A nanobody against a bacterial DUF2442 domain

The starting design was a nanobody (VHH) of 116 residues, modelled against a bacterial DUF2442 domain-containing protein, possibly just one domain of it. Nothing here was measured: every structure and every effect on binding came from computational prediction.

Target sequence: MSISANKPLAKNVKFDTDMMWLELVDGRKLGVPLAYFPRLLNAQLEQCQHYEISGGGSGLHWDELDEDISVEYLLMGIGDRARSYSSSENLAA

Starting nanobody: EVQLVESGGGLVQAGGSLRLFCAASGFTFSDYDFAWLRQAPGKRREWVALIRTDGTAFYADSVKDRFTISRDNAKNTVSLQMNSLKPEDTAIYFCARGFGYRLDLWGQGTQVTVSS

Numbering runs sequentially along each chain, without an antibody scheme. The nanobody engaged the target with its framework as well as its CDR loops. Framework Leu37, Trp47 and Trp106 lay against a target strand around Asp68, while framework Arg44 and Arg45 paired with acidic target residues. The binder's Asp33, Leu50 and CDR3 backbone gathered around Tyr73, on a target helix, and CDR3 also reached the target's Tyr36 and Phe37. Each variant was made from the running best and compared with it.

R52M, in CDR2, was expected to reduce affinity. Arg52 had formed a salt bridge with Asp80 in a target loop. Methionine is similarly long but uncharged, so losing that pairing may have been the cost, although the variant could not be placed reliably on the target.

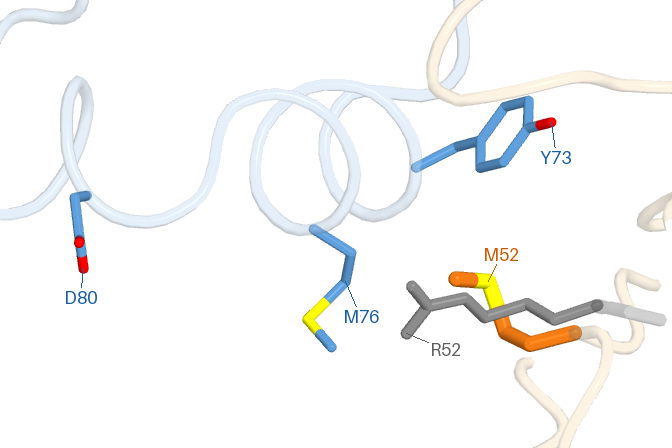
R52M near target Tyr73, Met76 and Asp80, with the old side chain gray, the new one orange and target residues blue. Only one of the repeated predictions is pictured each time, with dashes for its possible hydrogen bonds; the text counts only contacts that most of the models share.

Y101P, in CDR3, brought a large predicted loss of affinity. Tyr101 had rested against the target's Tyr36, Phe37, Leu74 and Arg81, hydrogen bonding to the last. No dependable pose emerged with proline, which has little reach, lacks a backbone NH and may have bent the loop out of shape.

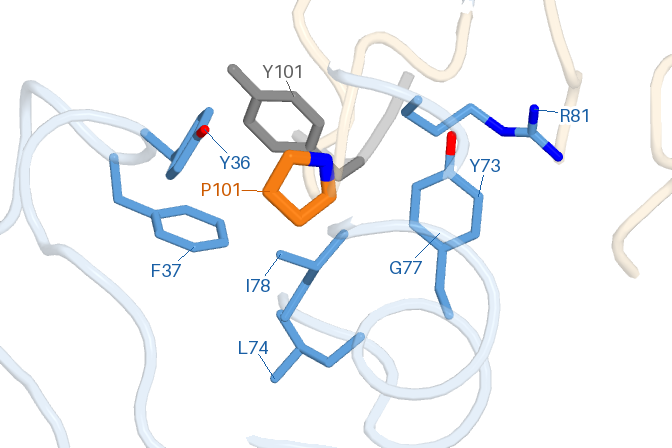
Y101P with target Tyr36, Phe37, Leu74 and Arg81.

R102I, at the next CDR3 position, was also expected to reduce affinity sharply. Arg102 had hydrogen bonded to the backbone of target Tyr36 and leaned on Phe37 and Pro38. Isoleucine's side chain cannot hydrogen bond, a plausible reason for the loss, though its placement was uncertain.

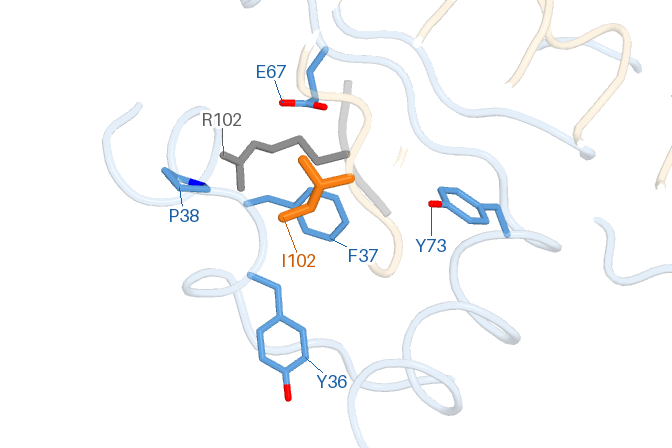
R102I with target Tyr36, Phe37 and Pro38.

With R102W, predicted affinity again fell steeply. Tryptophan offers a broad ring and an NH donor, but it yielded no convincing complex. Its rigid bulk probably could not reproduce the way arginine reached the target's Tyr36 backbone.

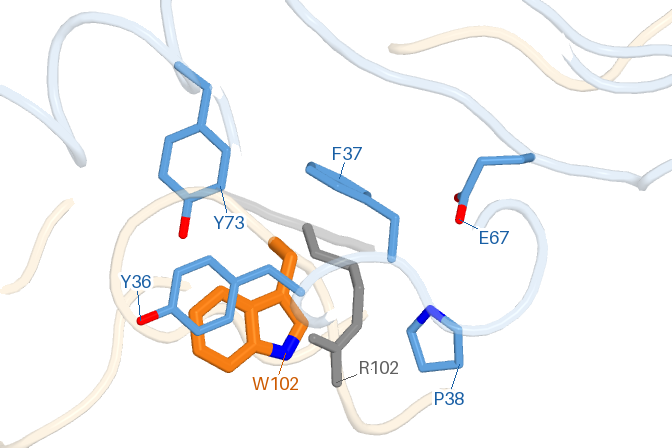
R102W with target Tyr36, Phe37 and Pro38.

R52D/G98M/R102N was expected to weaken binding. It put a negative charge where the binder had paired with target Asp80, enlarged a CDR3 glycine that only grazed target Tyr73, and shortened the side chain that had reached target Tyr36. Charge repulsion was one possible cause, but with three changes and no trustworthy pose, none could be singled out.

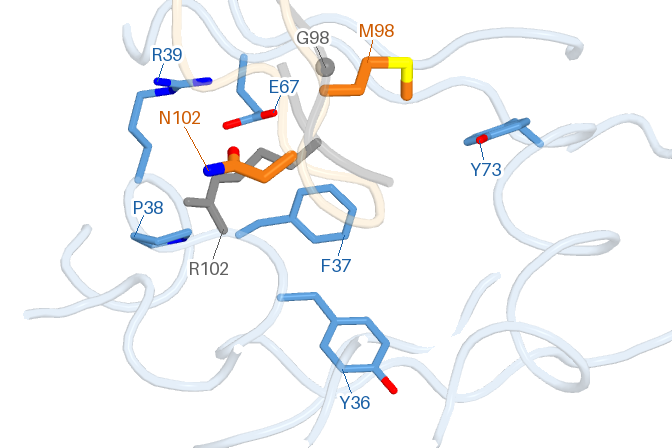
R102N and G98M with target Tyr36, Phe37 and Tyr73.

For F58H, in CDR2, a large drop in affinity was expected. Phe58 had lain against Glu72 and Met76 on the target helix. Histidine is smaller, more polar and usually neutral, so it may have surrendered nonpolar contact without a compensating attraction. Its binding mode remained unresolved.

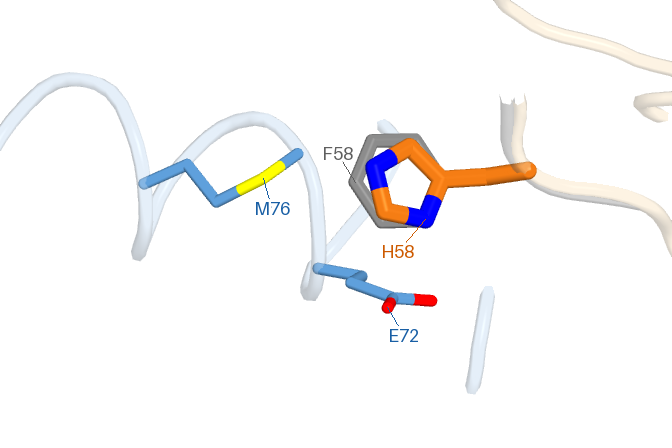
F58H overlaid on the earlier pose, with target Glu72 and Met76.

R52I/Y59H/G98R was predicted to reduce affinity greatly. It removed the salt bridge to target Asp80, altered a CDR2 tyrosine that just brushed target Lys7, and put a long charged side chain in place of the glycine near target Tyr73. The complex was too uncertain to show which mattered.

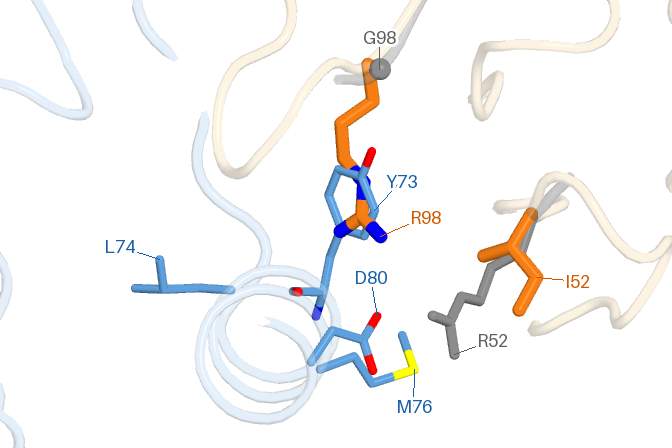
G98R and R52I overlaid on the earlier pose, with target Tyr73, Met76 and Asp80.

G100K, in CDR3, left expected affinity about the same. Both glycine and lysine hydrogen bonded to target Tyr73 through the backbone, an interaction that needs no particular side chain. Lysine also brought a positive charge close to target Arg81, with no evident net penalty. The starting design remained the running best.

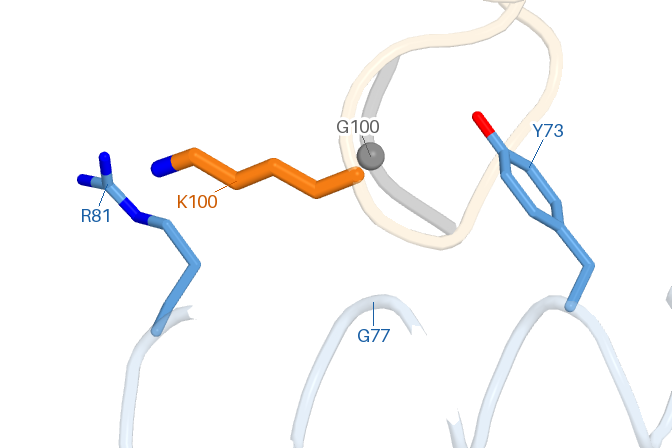
G100K with target Tyr73, Gly77 and Arg81.

F58R, in CDR2, was expected to enhance affinity. Phenylalanine had touched the target's Glu72 and Met76, whereas arginine lay along Glu72 and formed a salt bridge with it. A long chain with a charged tip can offer both packing and attraction to a glutamate, which may explain the gain. This variant became the running best.

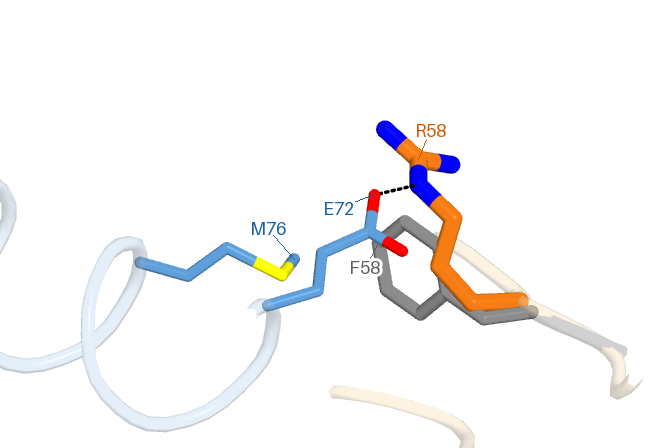
F58R with target Glu72 and Met76.

G98F/Y101N/R102T, all in CDR3, raised predicted affinity further. Phe98 packed against target Tyr73, which glycine had scarcely reached. Asn101 kept tyrosine's contacts with target Tyr36, Phe37 and Leu74 but not Arg81. Thr102 stayed against target Phe37 and traded arginine's bond to the Tyr36 backbone for hydrogen bonds to target Arg39 and Glu67.

The surroundings shifted too. The backbone of binder Leu103 gained a hydrogen bond to target Arg39, and binder Arg45 met target His61. Meanwhile the binder's Trp47 and Phe99 lost their contacts with target Tyr73, and its Arg44 left target Ser54. The loop seemed to have settled differently, and the credit belonged to the set of mutations. All three were carried forward.

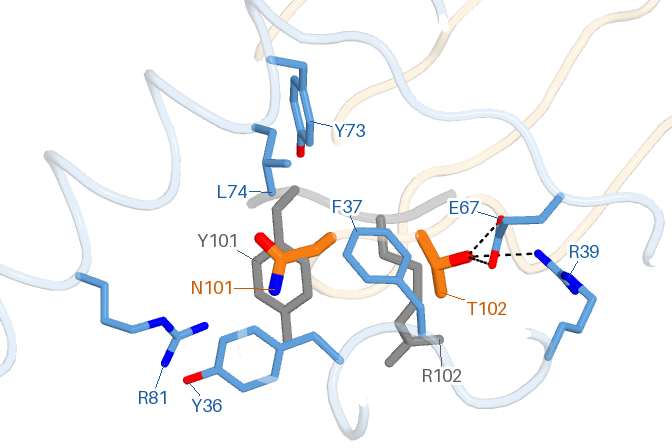
Y101N and R102T with target Tyr36, Phe37, Arg39, Glu67 and Leu74.

R58M made no appreciable difference to expected affinity. Methionine gave up the salt bridge to target Glu72 but spread across the target's Glu72, Tyr73 and Met76. Broader packing apparently made up for the charge, suggesting that a long, flexible side chain suited this spot in either form. Arg58 was retained.

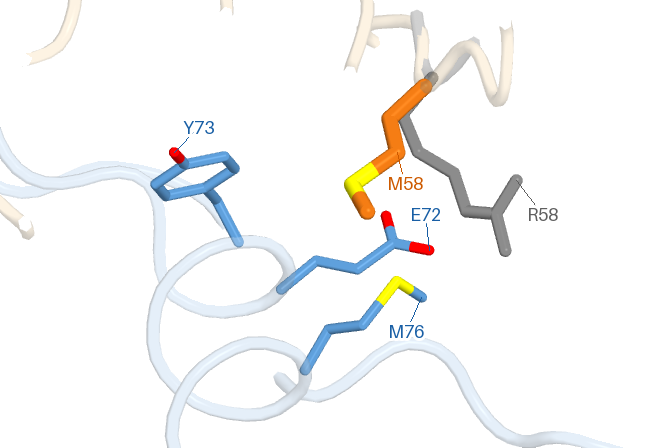
R58M with target Glu72, Tyr73 and Met76.

L103F, in CDR3, was expected to reduce affinity substantially. Leu103 had bonded to target Arg39 through its backbone, which phenylalanine could in principle also do, so the contacts did not explain the loss. No reliable pose was found, and the larger ring may have disturbed the loop.

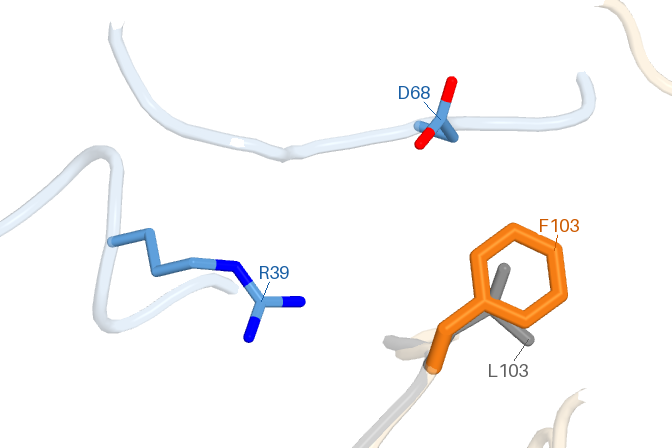
L103F overlaid on the earlier pose, with target Arg39 and Asp68.

L50V, in CDR2, caused a steep fall in predicted affinity. Valine still touched target Tyr73, as leucine had, but binder Thr102 lost its packing against target Phe37. The shorter side chain may have changed how the nanobody sat, although these modest contact changes hardly accounted for so large an effect.

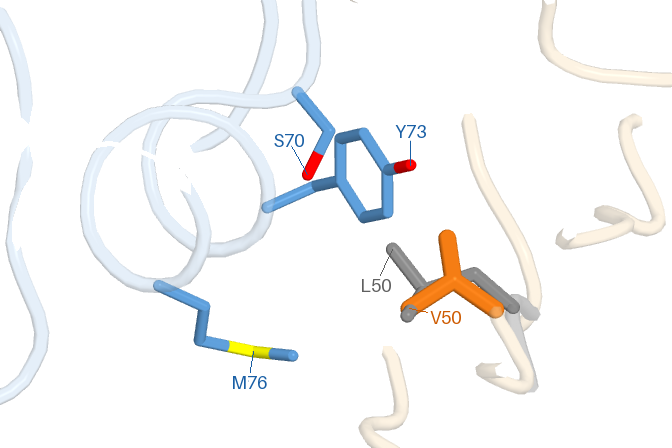
L50V with target Ser70, Tyr73 and Met76.

N101R, in CDR3, was expected to enhance affinity. Arginine kept asparagine's contacts with target Phe37 and Leu74, lost the one with Tyr36 and formed no salt bridge. Its long hydrocarbon stem might suit these nonpolar neighbours, but the contacts alone gave no clear reason for the gain. Arg101 joined the running best.

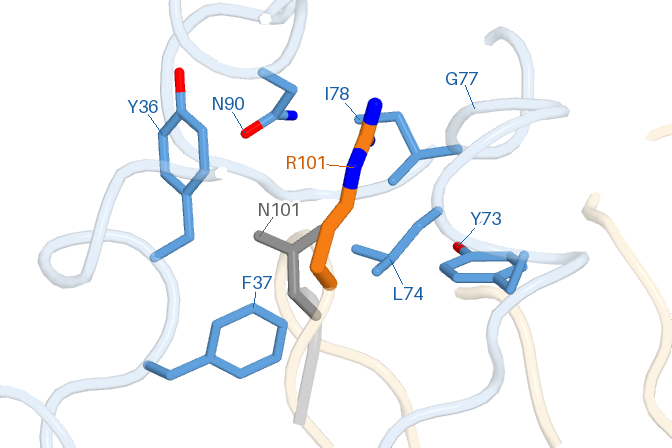
N101R with target Tyr36, Phe37 and Leu74.

For R58Y/F99R/T102L, the expectation was much weaker binding. It removed the salt bridge to target Glu72, put a positive charge where CDR3 Phe99 had lain against target Arg83, and deleted the hydroxyl suited to bonding with target Arg39 and Glu67. Any of these could have hurt, and the variant had no credible pose to separate them.

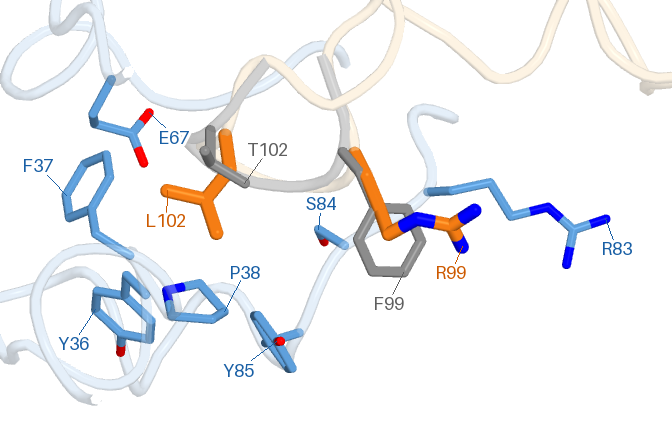
T102L and F99R overlaid on the earlier pose, with target Phe37, Glu67 and Arg83.

D31F, in CDR1, was expected to reduce affinity markedly. In the running best, Asp31 held Arg83 in a target loop through both a salt bridge and a hydrogen bond between backbones. Phenylalanine made no consistent contact with the target. The charge pairing had probably helped keep the two backbones together.

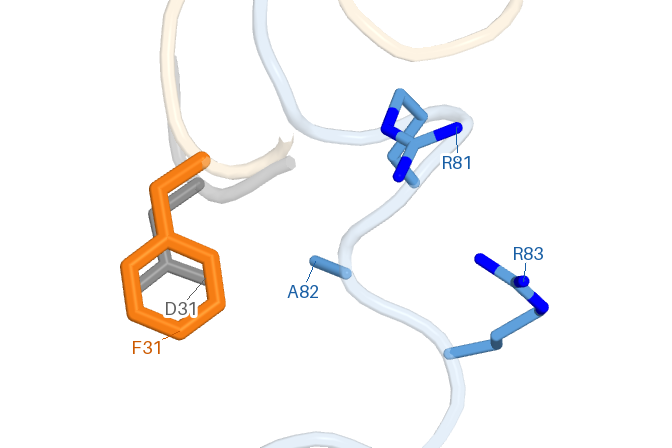
D31F with target Arg81, Ala82 and Arg83.

T102L alone produced a large predicted loss. Threonine had touched target Phe37 while hydrogen bonding to Arg39 and Glu67. Leucine's side chain can supply only packing, and the variant could not be positioned with confidence. As with isoleucine earlier, a purely nonpolar group seemed ill suited here, and this mutation could have sufficed to explain the loss with R58Y/F99R/T102L.

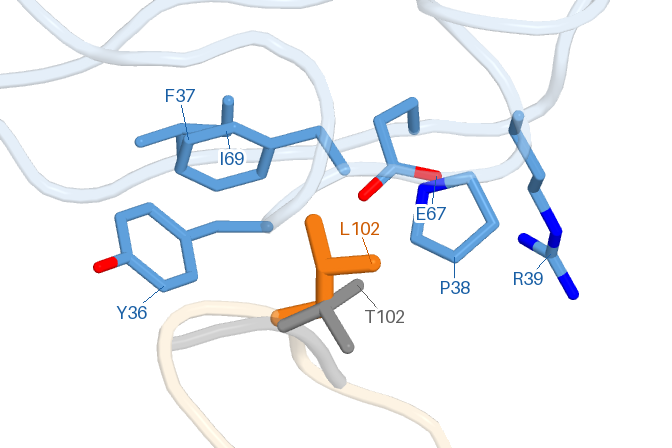
T102L with target Phe37, Arg39 and Glu67.

D31N/D33F/L50F was expected to reduce affinity severely. It neutralized the partner of target Arg83, removed the CDR1 carboxylate that hydrogen bonded to target Tyr73 and the Gly79 backbone, and enlarged the leucine against Tyr73. Lost polar bonds and crowding were both plausible, but no well-defined complex was obtained and the mutations were not tested separately.

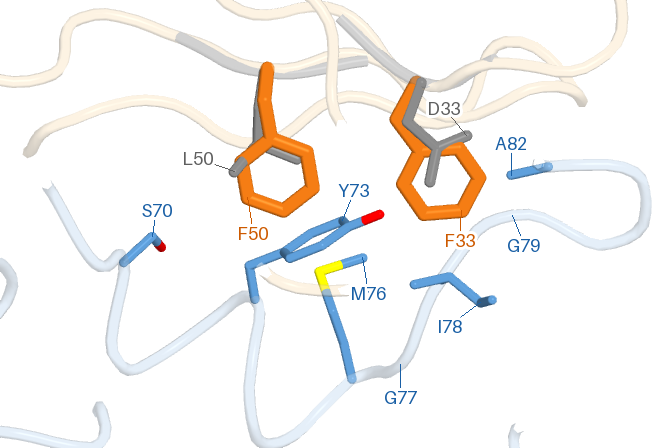
D33F and L50F overlaid on the earlier pose, with target Tyr73, Met76 and Gly79.

The overall best design differed from the start by F58R/G98F/Y101R/R102T. Its expected affinity was far higher, though its modelled interface was only moderately confident.

Final nanobody: EVQLVESGGGLVQAGGSLRLFCAASGFTFSDYDFAWLRQAPGKRREWVALIRTDGTARYADSVKDRFTISRDNAKNTVSLQMNSLKPEDTAIYFCARFFGRTLDLWGQGTQVTVSS

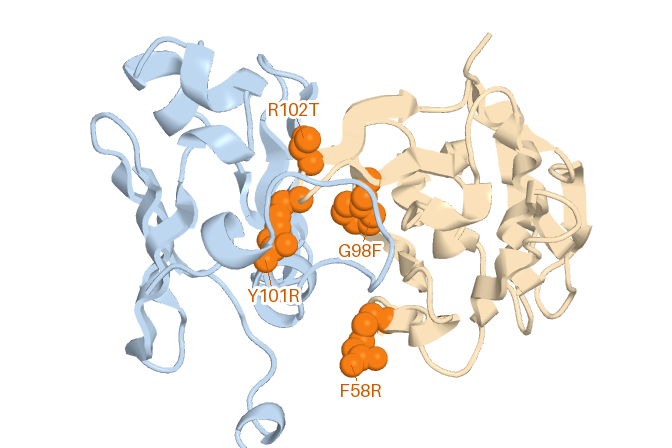
The whole final complex, with the target pale blue, the binder pale orange and side chains that differ from the start as orange spheres.

The predictions favored a binder that surrounded target Tyr73 with nonpolar packing from Leu50 and Phe98 and a hydrogen bond from Asp33, though Phe98 was never tested alone. Binder position 58 did best with a long, flexible arginine or methionine along target Glu72 and Met76. Arginine was preferred at binder position 101, against target Phe37 and Leu74. Position 102 called for a hydrogen-bonding side chain that fitted the loop, in the best design a threonine between target Arg39 and Glu67. Binder Asp31 supplied the negative charge for target Arg83, and Arg52 was best kept, although it ended up against target Met76, Ile78 and Gly79 instead of Asp80. The framework, whose main contacts went untested, offered Arg44 and Arg45 to acidic target residues and Leu37 and Trp47 to the strand around Asp68.

The predictions argued against proline at binder position 101, bulky hydrophobic residues at 102, phenylalanine at 31 or 103, histidine at 58, methionine at 52 and valine at 50. Overall they favored keeping the polar pairings and adding nonpolar surface only where it complemented them.